# Minibinder variants against a MarR family regulator from Aquimarina

The starting design is a 70-residue minibinder that lays its second and third helices against a MarR family transcriptional regulator from Aquimarina.

Target sequence: MNVTKKPIDLNAHALSWIGKIHYDFGFLVQKAFSDNGLDLSKEQWSVLKRLHVNDGQSQNDLAFITHRDKASMTRLVNTMESKDLVIRKNDENDKRINRIFLTDFGKQVIQKVQPIMYDLIPAVQESLSEEEIENLIQTLKKVKAKIAEMADE

Starting design: RSEFEAAREALRGSNNPALSRYFDALYDRYEALLERYEESGGNSRRIEIDLFFVRFDMEEAMDDFESRRQ

Folding the sequences together gives this model.
């Protein structure tokens, strides 16, 4: 018997489960870093992986790409610099631009994290059959497409 | 290859220079990694890992571009 107030049944909504999975995977990533002796947040990793692709990006570009405001990115970069993961330099041609570069230690951290994530990401779906994975992906794509359609209205 | 090339041109034609610069870097890295992977005979775990993330990141950037359109 329901002995509590009538619930809003969010468990019947796919977005509730997508949010739970996203949140839980974030904790799994943090645990994987900690278990491997890495003093690294997933937010710091998000910056490192972008610099791995394009070292010396401007701080403003990094903020935009990671969906962070400028103040939030400044605080994140300050922390990463204090951990010797990155260094900040003014652009040679425009002193208003801060460019962010990997240190040697930052590069070493990337080399440790990439195989961890490469193993972790597929492991999340190991209990699913190929059919379950295919059906899940197609269903998620339908949800994504509907959201995109609504955003374009 | 052609899907990513079309995305690269769409991004370059957009008013989103930060994402366009990032995708250009991804695309160049992807092309370089593919060449190195073929030269290795498909036998480099390091290149496989790099390719996995570059492809993942390219798809993510394409989705981000679609979300920010308009």
């Amino acid at each position: 018997m329901n002995v509590t107030k009538k619930p809003i049944d969010l468990n019947a909504h796919a977005l509730s489960w997508i949010g739970k999975i996203h949140y839980d995977f974030g904790f799994l990533v943090q645990k994987a870093f900690s278990d491997n002796g890495l003093d690294l947040s997933k937010e710091q990793w998000s910056v490192l992986k972008r610099l791995h692709v394009n070292d010396g990006q401007s701080q403003n570009d990094l903020a935009f790409i990671t969906h962070r405001d400028k103040a939030s990115m400044t605080r994140l970069v300050n922390t990463m610099e204090s951990k010797d993961l990155v260094i900040r330099k003014n652009d040679e041609n425009d002193k208003r631009i801060n460019r962010i570069f990997l240190t040697d230690f930052g590069k070493q951290v990337i080399q440790k994290v990439q195989p961890i994530m490469y193993d972790l990401i597929p492991a999340v779906q190991e209990s699913l059959s190929e059919e379950e994975i295919e059906n899940l992906i197609q269903t998620l794509k339908k949800v994504k497409a509907k959201i995109a359609e609504m955003a374009d209205e | 290859r052609s899907e990513f090339e079309a995305a690269r041109e769409a991004l370059r034609g957009s008013n989103n220079p930060a994402l366009s610069r990032y995708f250009d870097a991804l695309y160049d890295r992807y092309e370089a990694l593919l060449e190195r992977y073929e030269e290795s005979g498909g036998n480099s775990r390091r290149i496989e890992i790099d390719l996995f993330f570059v492809r993942f990141d390219m798809e993510e950037a394409m989705d981000d571009f679609e979300s920010r359109r308009q």

Helix 2 rests on target His52, Val53, Asn54, Asp61, Phe64 and Ile65. Helix 3 lies along the target stretch from Gln111 to Ile121, and also reaches target Lys49, His52, Phe64, His67 and Lys144. All structures and changes in binding described here are predicted, not measured. Each variant is compared with the parent, the best design up to that point, and substitutions always refer to the binder.

1. E60D shortens binder Glu60, which forms a salt bridge with target Lys49. The variant is predicted to keep the parent's affinity, and is not adopted. Asp60 loses the bridge and only grazes target Arg50, suggesting that this ion pair contributes little.

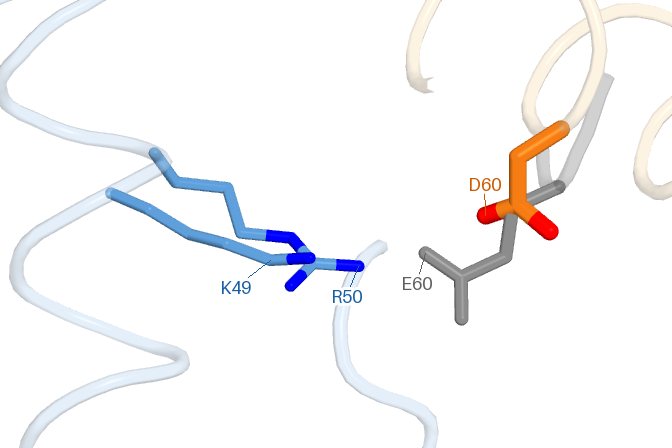
E60D near target Lys49 and Arg50, with the old side chain gray, the new one orange and target residues blue. Throughout, dashed lines are the polar contacts of just the one model drawn; the text goes by what most predictions agree on, which may be fewer bonds.

2. A25T enlarges binder Ala25, which sits against target Asn54. Grafting it onto the parent loosens the modelled grip, so it is dropped. Thr25 touches target Val53 as well as Asn54, but binder Arg29 stops packing on target His52 and Val53, and binder Ala18 leaves target Phe64. Threonine may nudge helix 2 out of place.

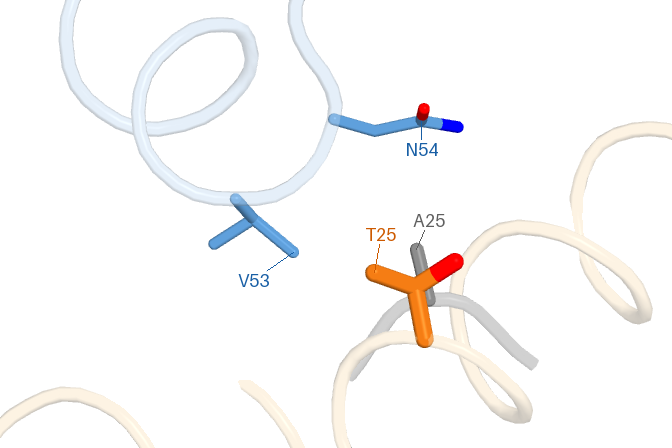
A25T beside target Val53 and Asn54.

3. D64K reverses the charge of binder Asp64, a hydrogen-bond partner of target His67. The prediction places it far below the parent. Lys64 still bonds to His67 and also leans on it, but binder Ala18 and Arg68 each lose an interaction with target Phe64, and binder Asp50 loses its bond to target His52. A long cation near target Arg50 may unsettle the wider interface.

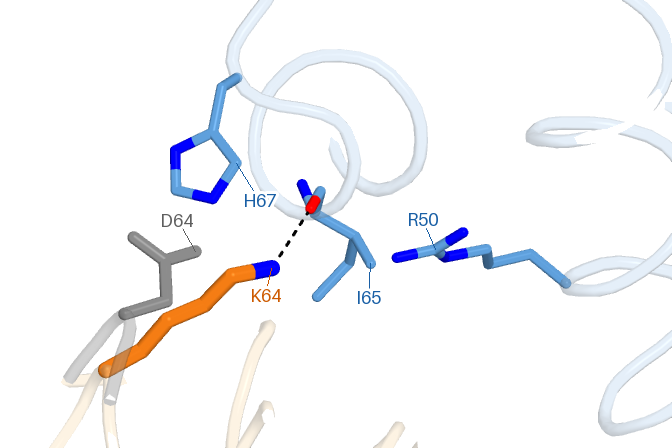
D64K with target Arg50, Ile65 and His67.

4. A18H+Y22L+D63K alters binder Ala18 (against target Asp61 and Phe64), Tyr22 (against target Arg50, Val53 and Ile65) and Asp63 (paired with target Lys144). Relative to the parent, computed binding is far worse. No reliable placement of the binder emerges. Crowding by histidine and repulsion between lysines are both plausible, but cannot be separated.

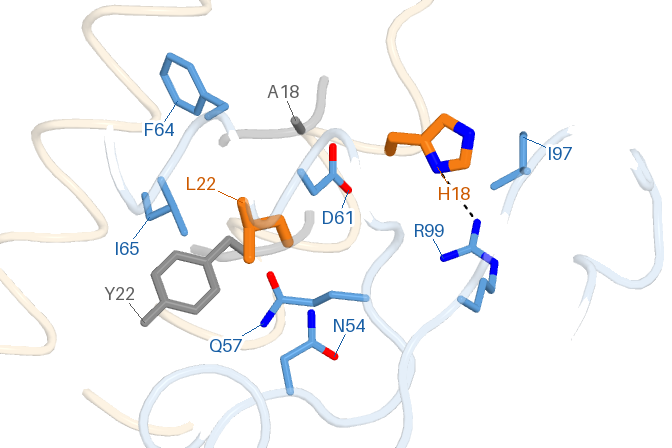
Y22L and A18H among target residues including Gln57, Asp61, Phe64 and Ile65.

5. I49A+D63Q trims binder Ile49, which nestles against target Gln114, Pro115 and Tyr118, and neutralizes binder Asp63, the partner of target Lys144. If both are introduced, binding is expected to weaken, so the parent stays. Ala49 reaches only Tyr118, and Gln63 touches Lys144 without a salt bridge. Either loss could account for the result.

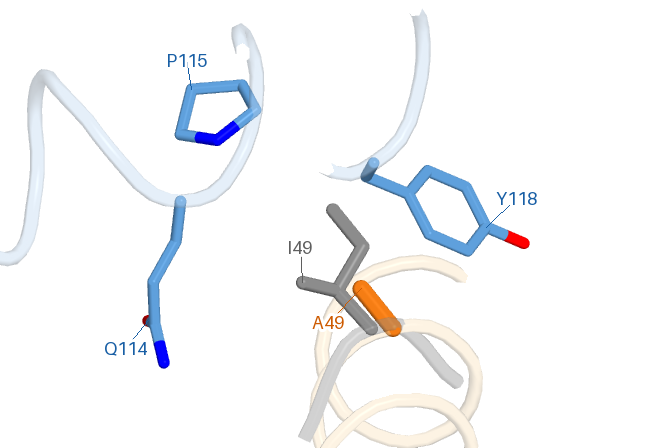
I49A facing target Gln114, Pro115 and Tyr118.

6. Y22L+E60A removes the ring of binder Tyr22 from target Arg50, Val53 and Ile65, and the charge of binder Glu60 from target Lys49. This variant is predicted to lose affinity and is set aside. Leu22 keeps only Ile65, and Ala60 has no lasting contact. Binder Asp57 gains a bridge to target Arg50, while binder Asp50 loses target His52. The thinner interface may explain the decline, though neither substitution is isolated.

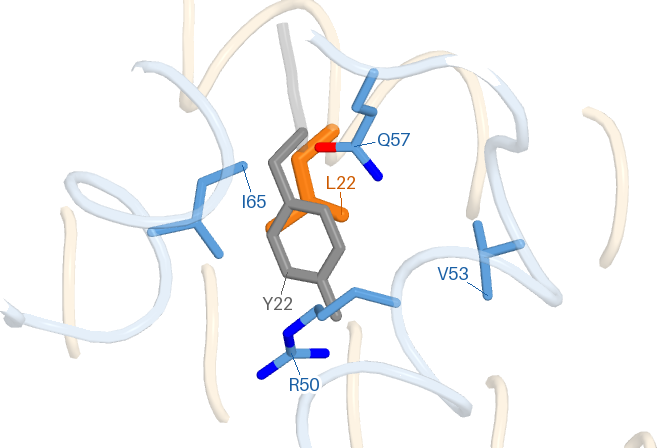
Y22L with target Arg50, Val53, Gln57 and Ile65.

7. Y22S+D50S+R68Q replaces binder Tyr22 (on target Arg50, Val53 and Ile65), Asp50 (bonded to target His52) and Arg68 (bonded to target His67 and the backbone of Phe64). Adding these to the parent greatly loosens its predicted grip. The binder's position becomes uncertain, perhaps because three separate attachment points change at once.

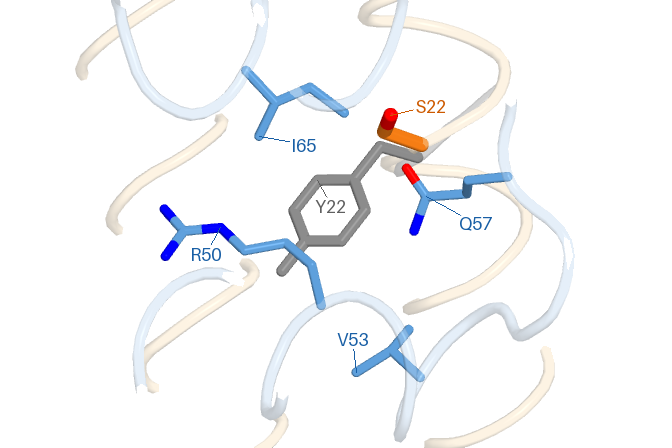
Y22S laid onto the parent's pose, near target Arg50, Val53, Gln57 and Ile65.

8. A18L+E48I+F53Y changes binder Ala18 (on target Asp61 and Phe64), Glu48 (just brushing target Tyr118) and Phe53 (on target Gln114, Met117 and Tyr118). Modelling ranks the combination far below the parent. There is no trustworthy complex to inspect. Extra bulk at 18 or a buried hydroxyl at 53 could be responsible.

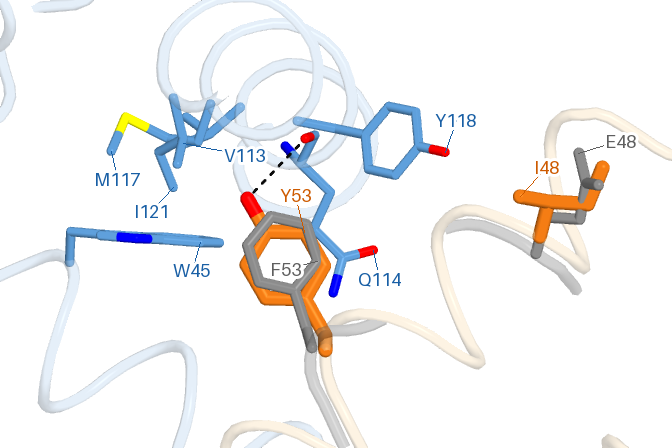
F53Y and E48I near target Trp45, Gln114, Met117, Tyr118 and Ile121.

9. D57L puts a hydrocarbon side chain in place of binder Asp57, which is salt-bridged to target Lys49. The computed comparison comes out better, and this variant becomes the parent. Leu57 lies against Lys49, although helix 2 sheds some packing with target His52, Val53 and Asp61. Lysine has a long nonpolar stem, and covering it is probably worth more here than an ion pair that competes with water.

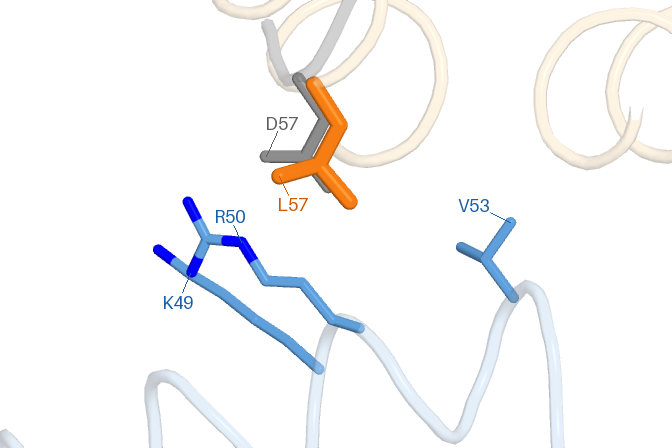
D57L beside target Lys49, Arg50 and Val53.

10. I49V+D50Q shortens binder Ile49, on target Gln114, Pro115 and Tyr118, and swaps binder Asp50, bonded to target His52, for a neutral amide. With both in place, binding is expected to weaken sharply. No dependable pose is found. The substitutions look mild, so this part of helix 3 may be sensitive to side-chain reach, charge or both.

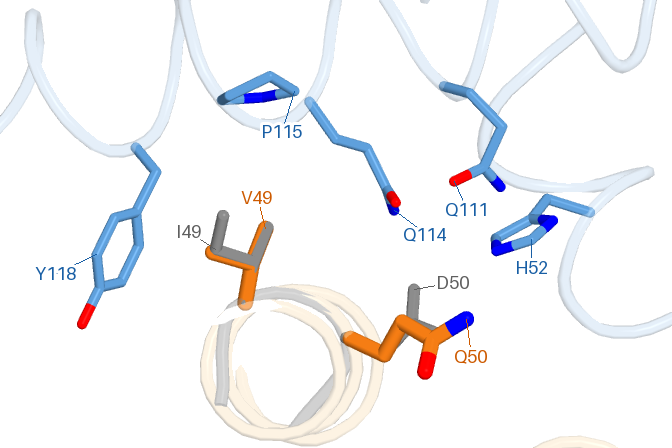
I49V and D50Q laid onto the parent's pose, near target His52, Gln114, Pro115 and Tyr118.

11. F52Y+F56M+L57V alters binder Phe52 (on target Tyr118 and Ile121), Phe56 (grazing target Lys49) and Leu57 (on Lys49). The variant is predicted to lose much of the parent's affinity. Tyr52 and Val57 keep the same partners, and Met56 skims Lys49 and Ile121. Binder Tyr22 trades target Arg50 for Gln57, while binder Glu48 and Phe53 gain target Tyr118 and Trp45, respectively. These contacts do not explain so large a drop.

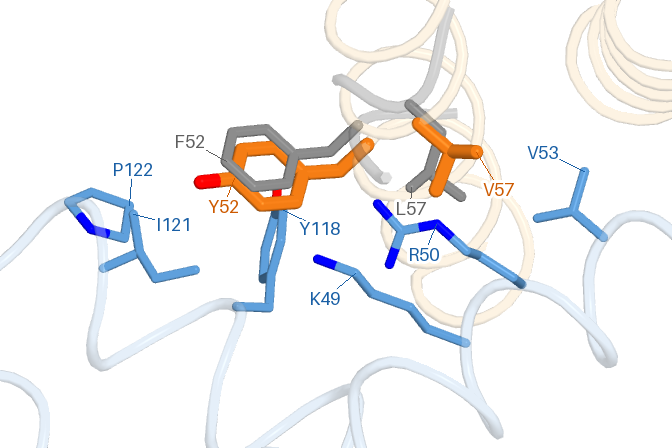
F52Y and L57V with target Lys49, Arg50, Tyr118 and Ile121.

12. A18V+D50E enlarges binder Ala18, now touching only target Phe64, and lengthens binder Asp50, bonded to target His52. Grafting the pair onto the parent improves its modelled grip, and both are carried forward. Val18 meets target Asp61, Phe64 and Ile65. Glu50 keeps the hydrogen bond and also rests against His52, while binder Leu57 gains target Arg50. Both new residues seem to fill space while preserving the original chemistry, so the credit cannot be divided.

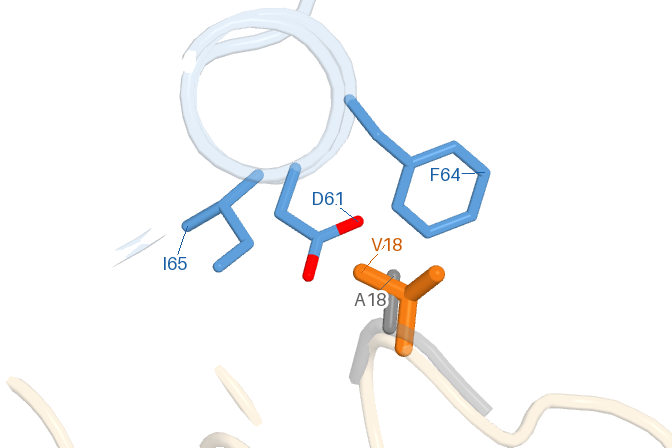
A18V against target Asp61, Phe64 and Ile65.

13. A25V+R29K changes binder Ala25, on target Asn54, and Arg29, which hydrogen-bonds to target His52 and packs against it and Val53. The prediction puts it level with the parent, which is retained. Val25 stays on Asn54, Lys29 keeps only Val53, and binder Phe53 picks up target Trp45. The arginine's hydrogen bonds appear dispensable. Valine is about the size of threonine, so bulk alone is unlikely to explain the A25T result.

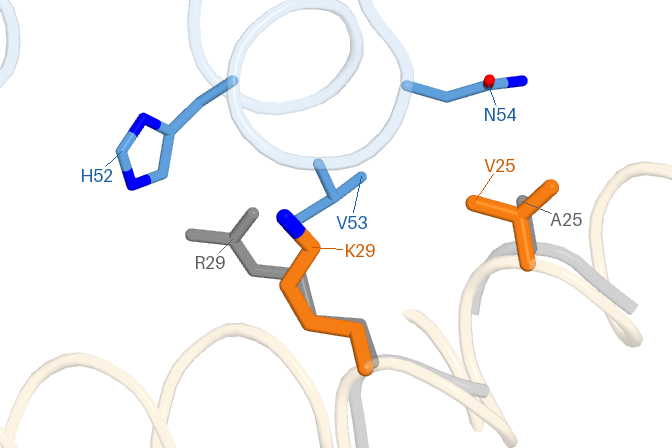
R29K and A25V near target His52, Val53 and Asn54.

14. R29F+F53L+F56Q replaces binder Arg29 (on target His52 and Val53), Phe53 (on target Gln114, Met117 and Tyr118) and Phe56 (no stable contact). Computed binding is better than the parent's, and the variant takes its place. Phe29 covers Val53, Leu53 sits between target Lys49 and Gln114, and Gln56 brushes Lys49. Binder Ser67 gains a hydrogen bond to target Lys144. Nonpolar cover for Val53 and a better fit at 53 may help, but no substitution is tested alone.

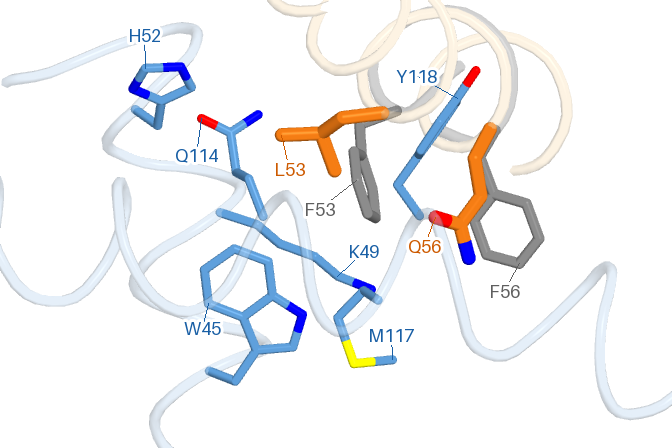
F53L and F56Q among target Trp45, Lys49, Gln114, Met117 and Tyr118.

15. S67D places a negative charge at binder Ser67, which hydrogen-bonds to target Lys144. If it is introduced, binding is expected to stay about the same, so the parent is kept. Asp67 forms a salt bridge with Lys144, but at the interface's edge, water probably offsets most of the benefit.

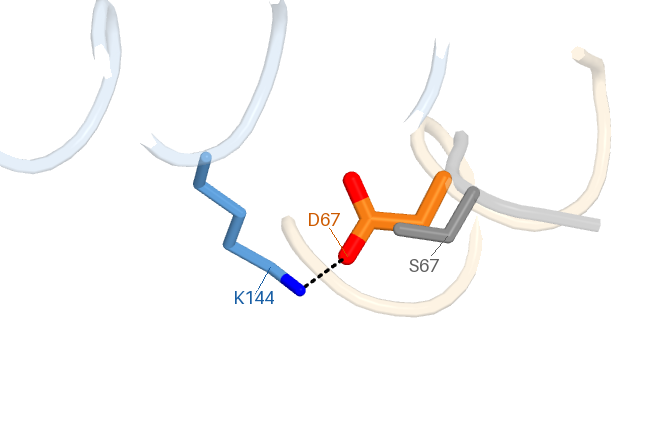
S67D next to target Lys144.

16. Y22E+S67D makes acids of binder Tyr22, now on target Arg50 and Ile65, and binder Ser67, bonded to target Lys144. The variant is predicted to match the parent's affinity and is not taken up. Glu22 touches only Ile65, and Asp67 again bridges to Lys144. Since S67D alone makes no clear difference, the ring at 22 seems replaceable in this parent.

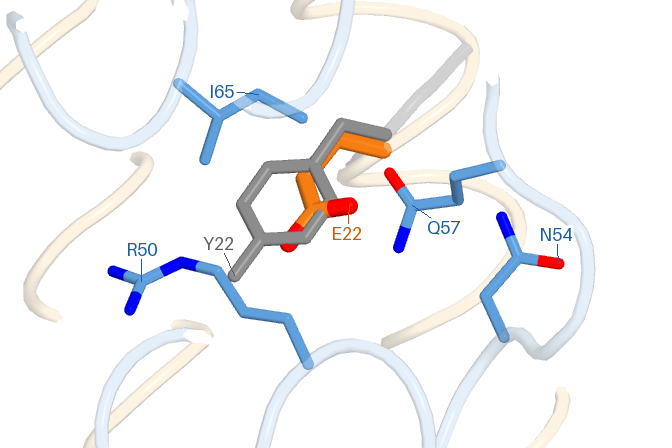
Y22E near target Arg50, Asn54, Gln57 and Ile65.

17. E50K reverses the charge of binder Glu50, which now hydrogen-bonds to target His52 and Gln114. Putting it into the parent greatly loosens the predicted grip, and no credible pose remains. Lysine cannot accept hydrogen bonds as a carboxylate does. This single substitution suggests that the acid matters, consistent with the variants containing D50S and D50Q.

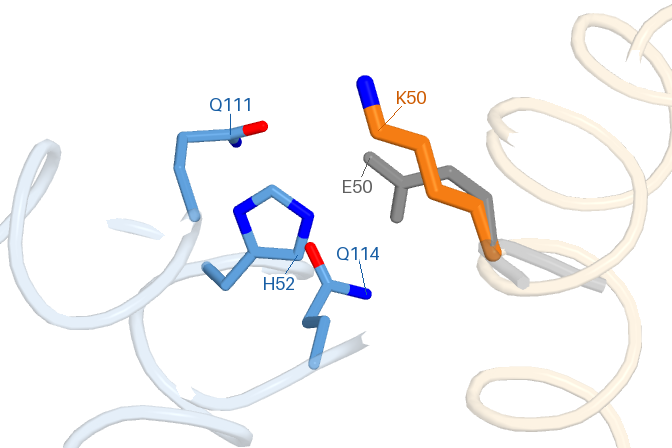
E50K laid onto the parent's pose, near target His52, Gln111 and Gln114.

18. L34E adds a charge at binder Leu34, a helix 2 residue with no persistent target contact. Modelling places it level with the parent, which stands. Glu34 makes no lasting contact either, as expected for a position away from the interface.

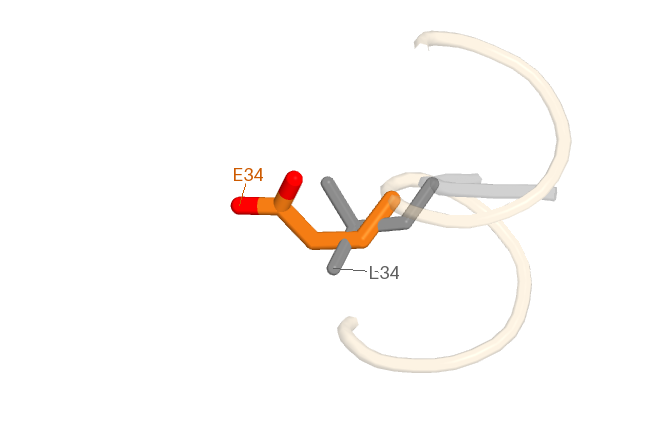
L34E, with no target residue close enough to draw.

19. S67E offers a longer, acidic side chain in place of binder Ser67, the partner of target Lys144. Against the parent, computed binding is equivalent, and serine stays. Glu67 both lies along Lys144 and salt-bridges to it. As with aspartate, an exposed charge pair seems to offer little over serine's hydrogen bond.

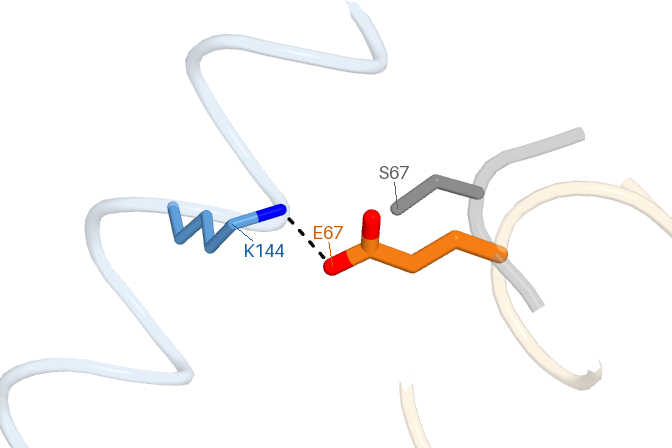
S67E next to target Lys144.

The best design overall is variant 14, which carries A18V+R29F+D50E+F53L+F56Q+D57L. Its interface is modelled with confidence, and it is predicted to bind far better than the start.

Final design: RSEFEAAREALRGSNNPVLSRYFDALYDFYEALLERYEESGGNSRRIEIELFLVRQLMEEAMDDFESRRQ

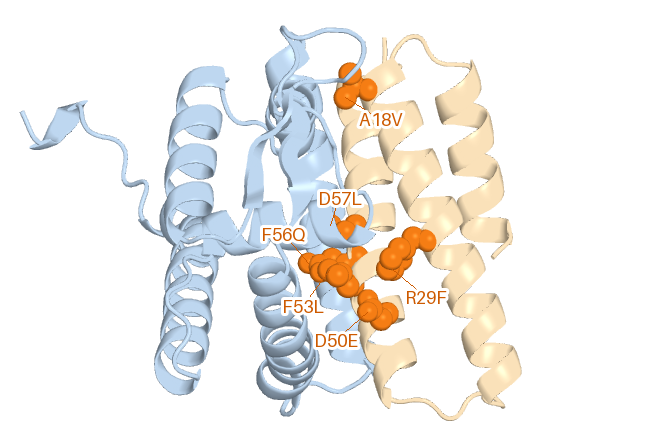
The whole final complex, with the target pale blue, the binder pale orange and side chains that differ from the start as orange spheres.

The predictions favor an acid at binder position 50, facing target His52 and Gln114, and leucine at 57, along the stems of target Lys49 and Arg50. Around these they favor nonpolar packing: binder Ile49 and Phe52 on the target surface around Tyr118, Leu53 between target Lys49 and Gln114, Val18 on target Phe64, and Leu26 and Phe29 on target Val53. The support for Val18, Phe29, Leu53 and glutamate over aspartate at 50 comes only from combined substitutions.

Polar contacts border this packing. Binder Asp64 and Arg68 hold target His67, while binder Arg21 and Arg45, never varied, pair with target Asp61 and Asp119. Predicted binding changes little with aspartate at binder position 60 or an acid at 22, 34 or 67.

The predictions argue against lysine at binder positions 50 and 64 and threonine at 25. Less certainly, since these come only in combinations, they disfavor shrinking Ile49, neutralizing position 50, or putting anything larger than valine at 18.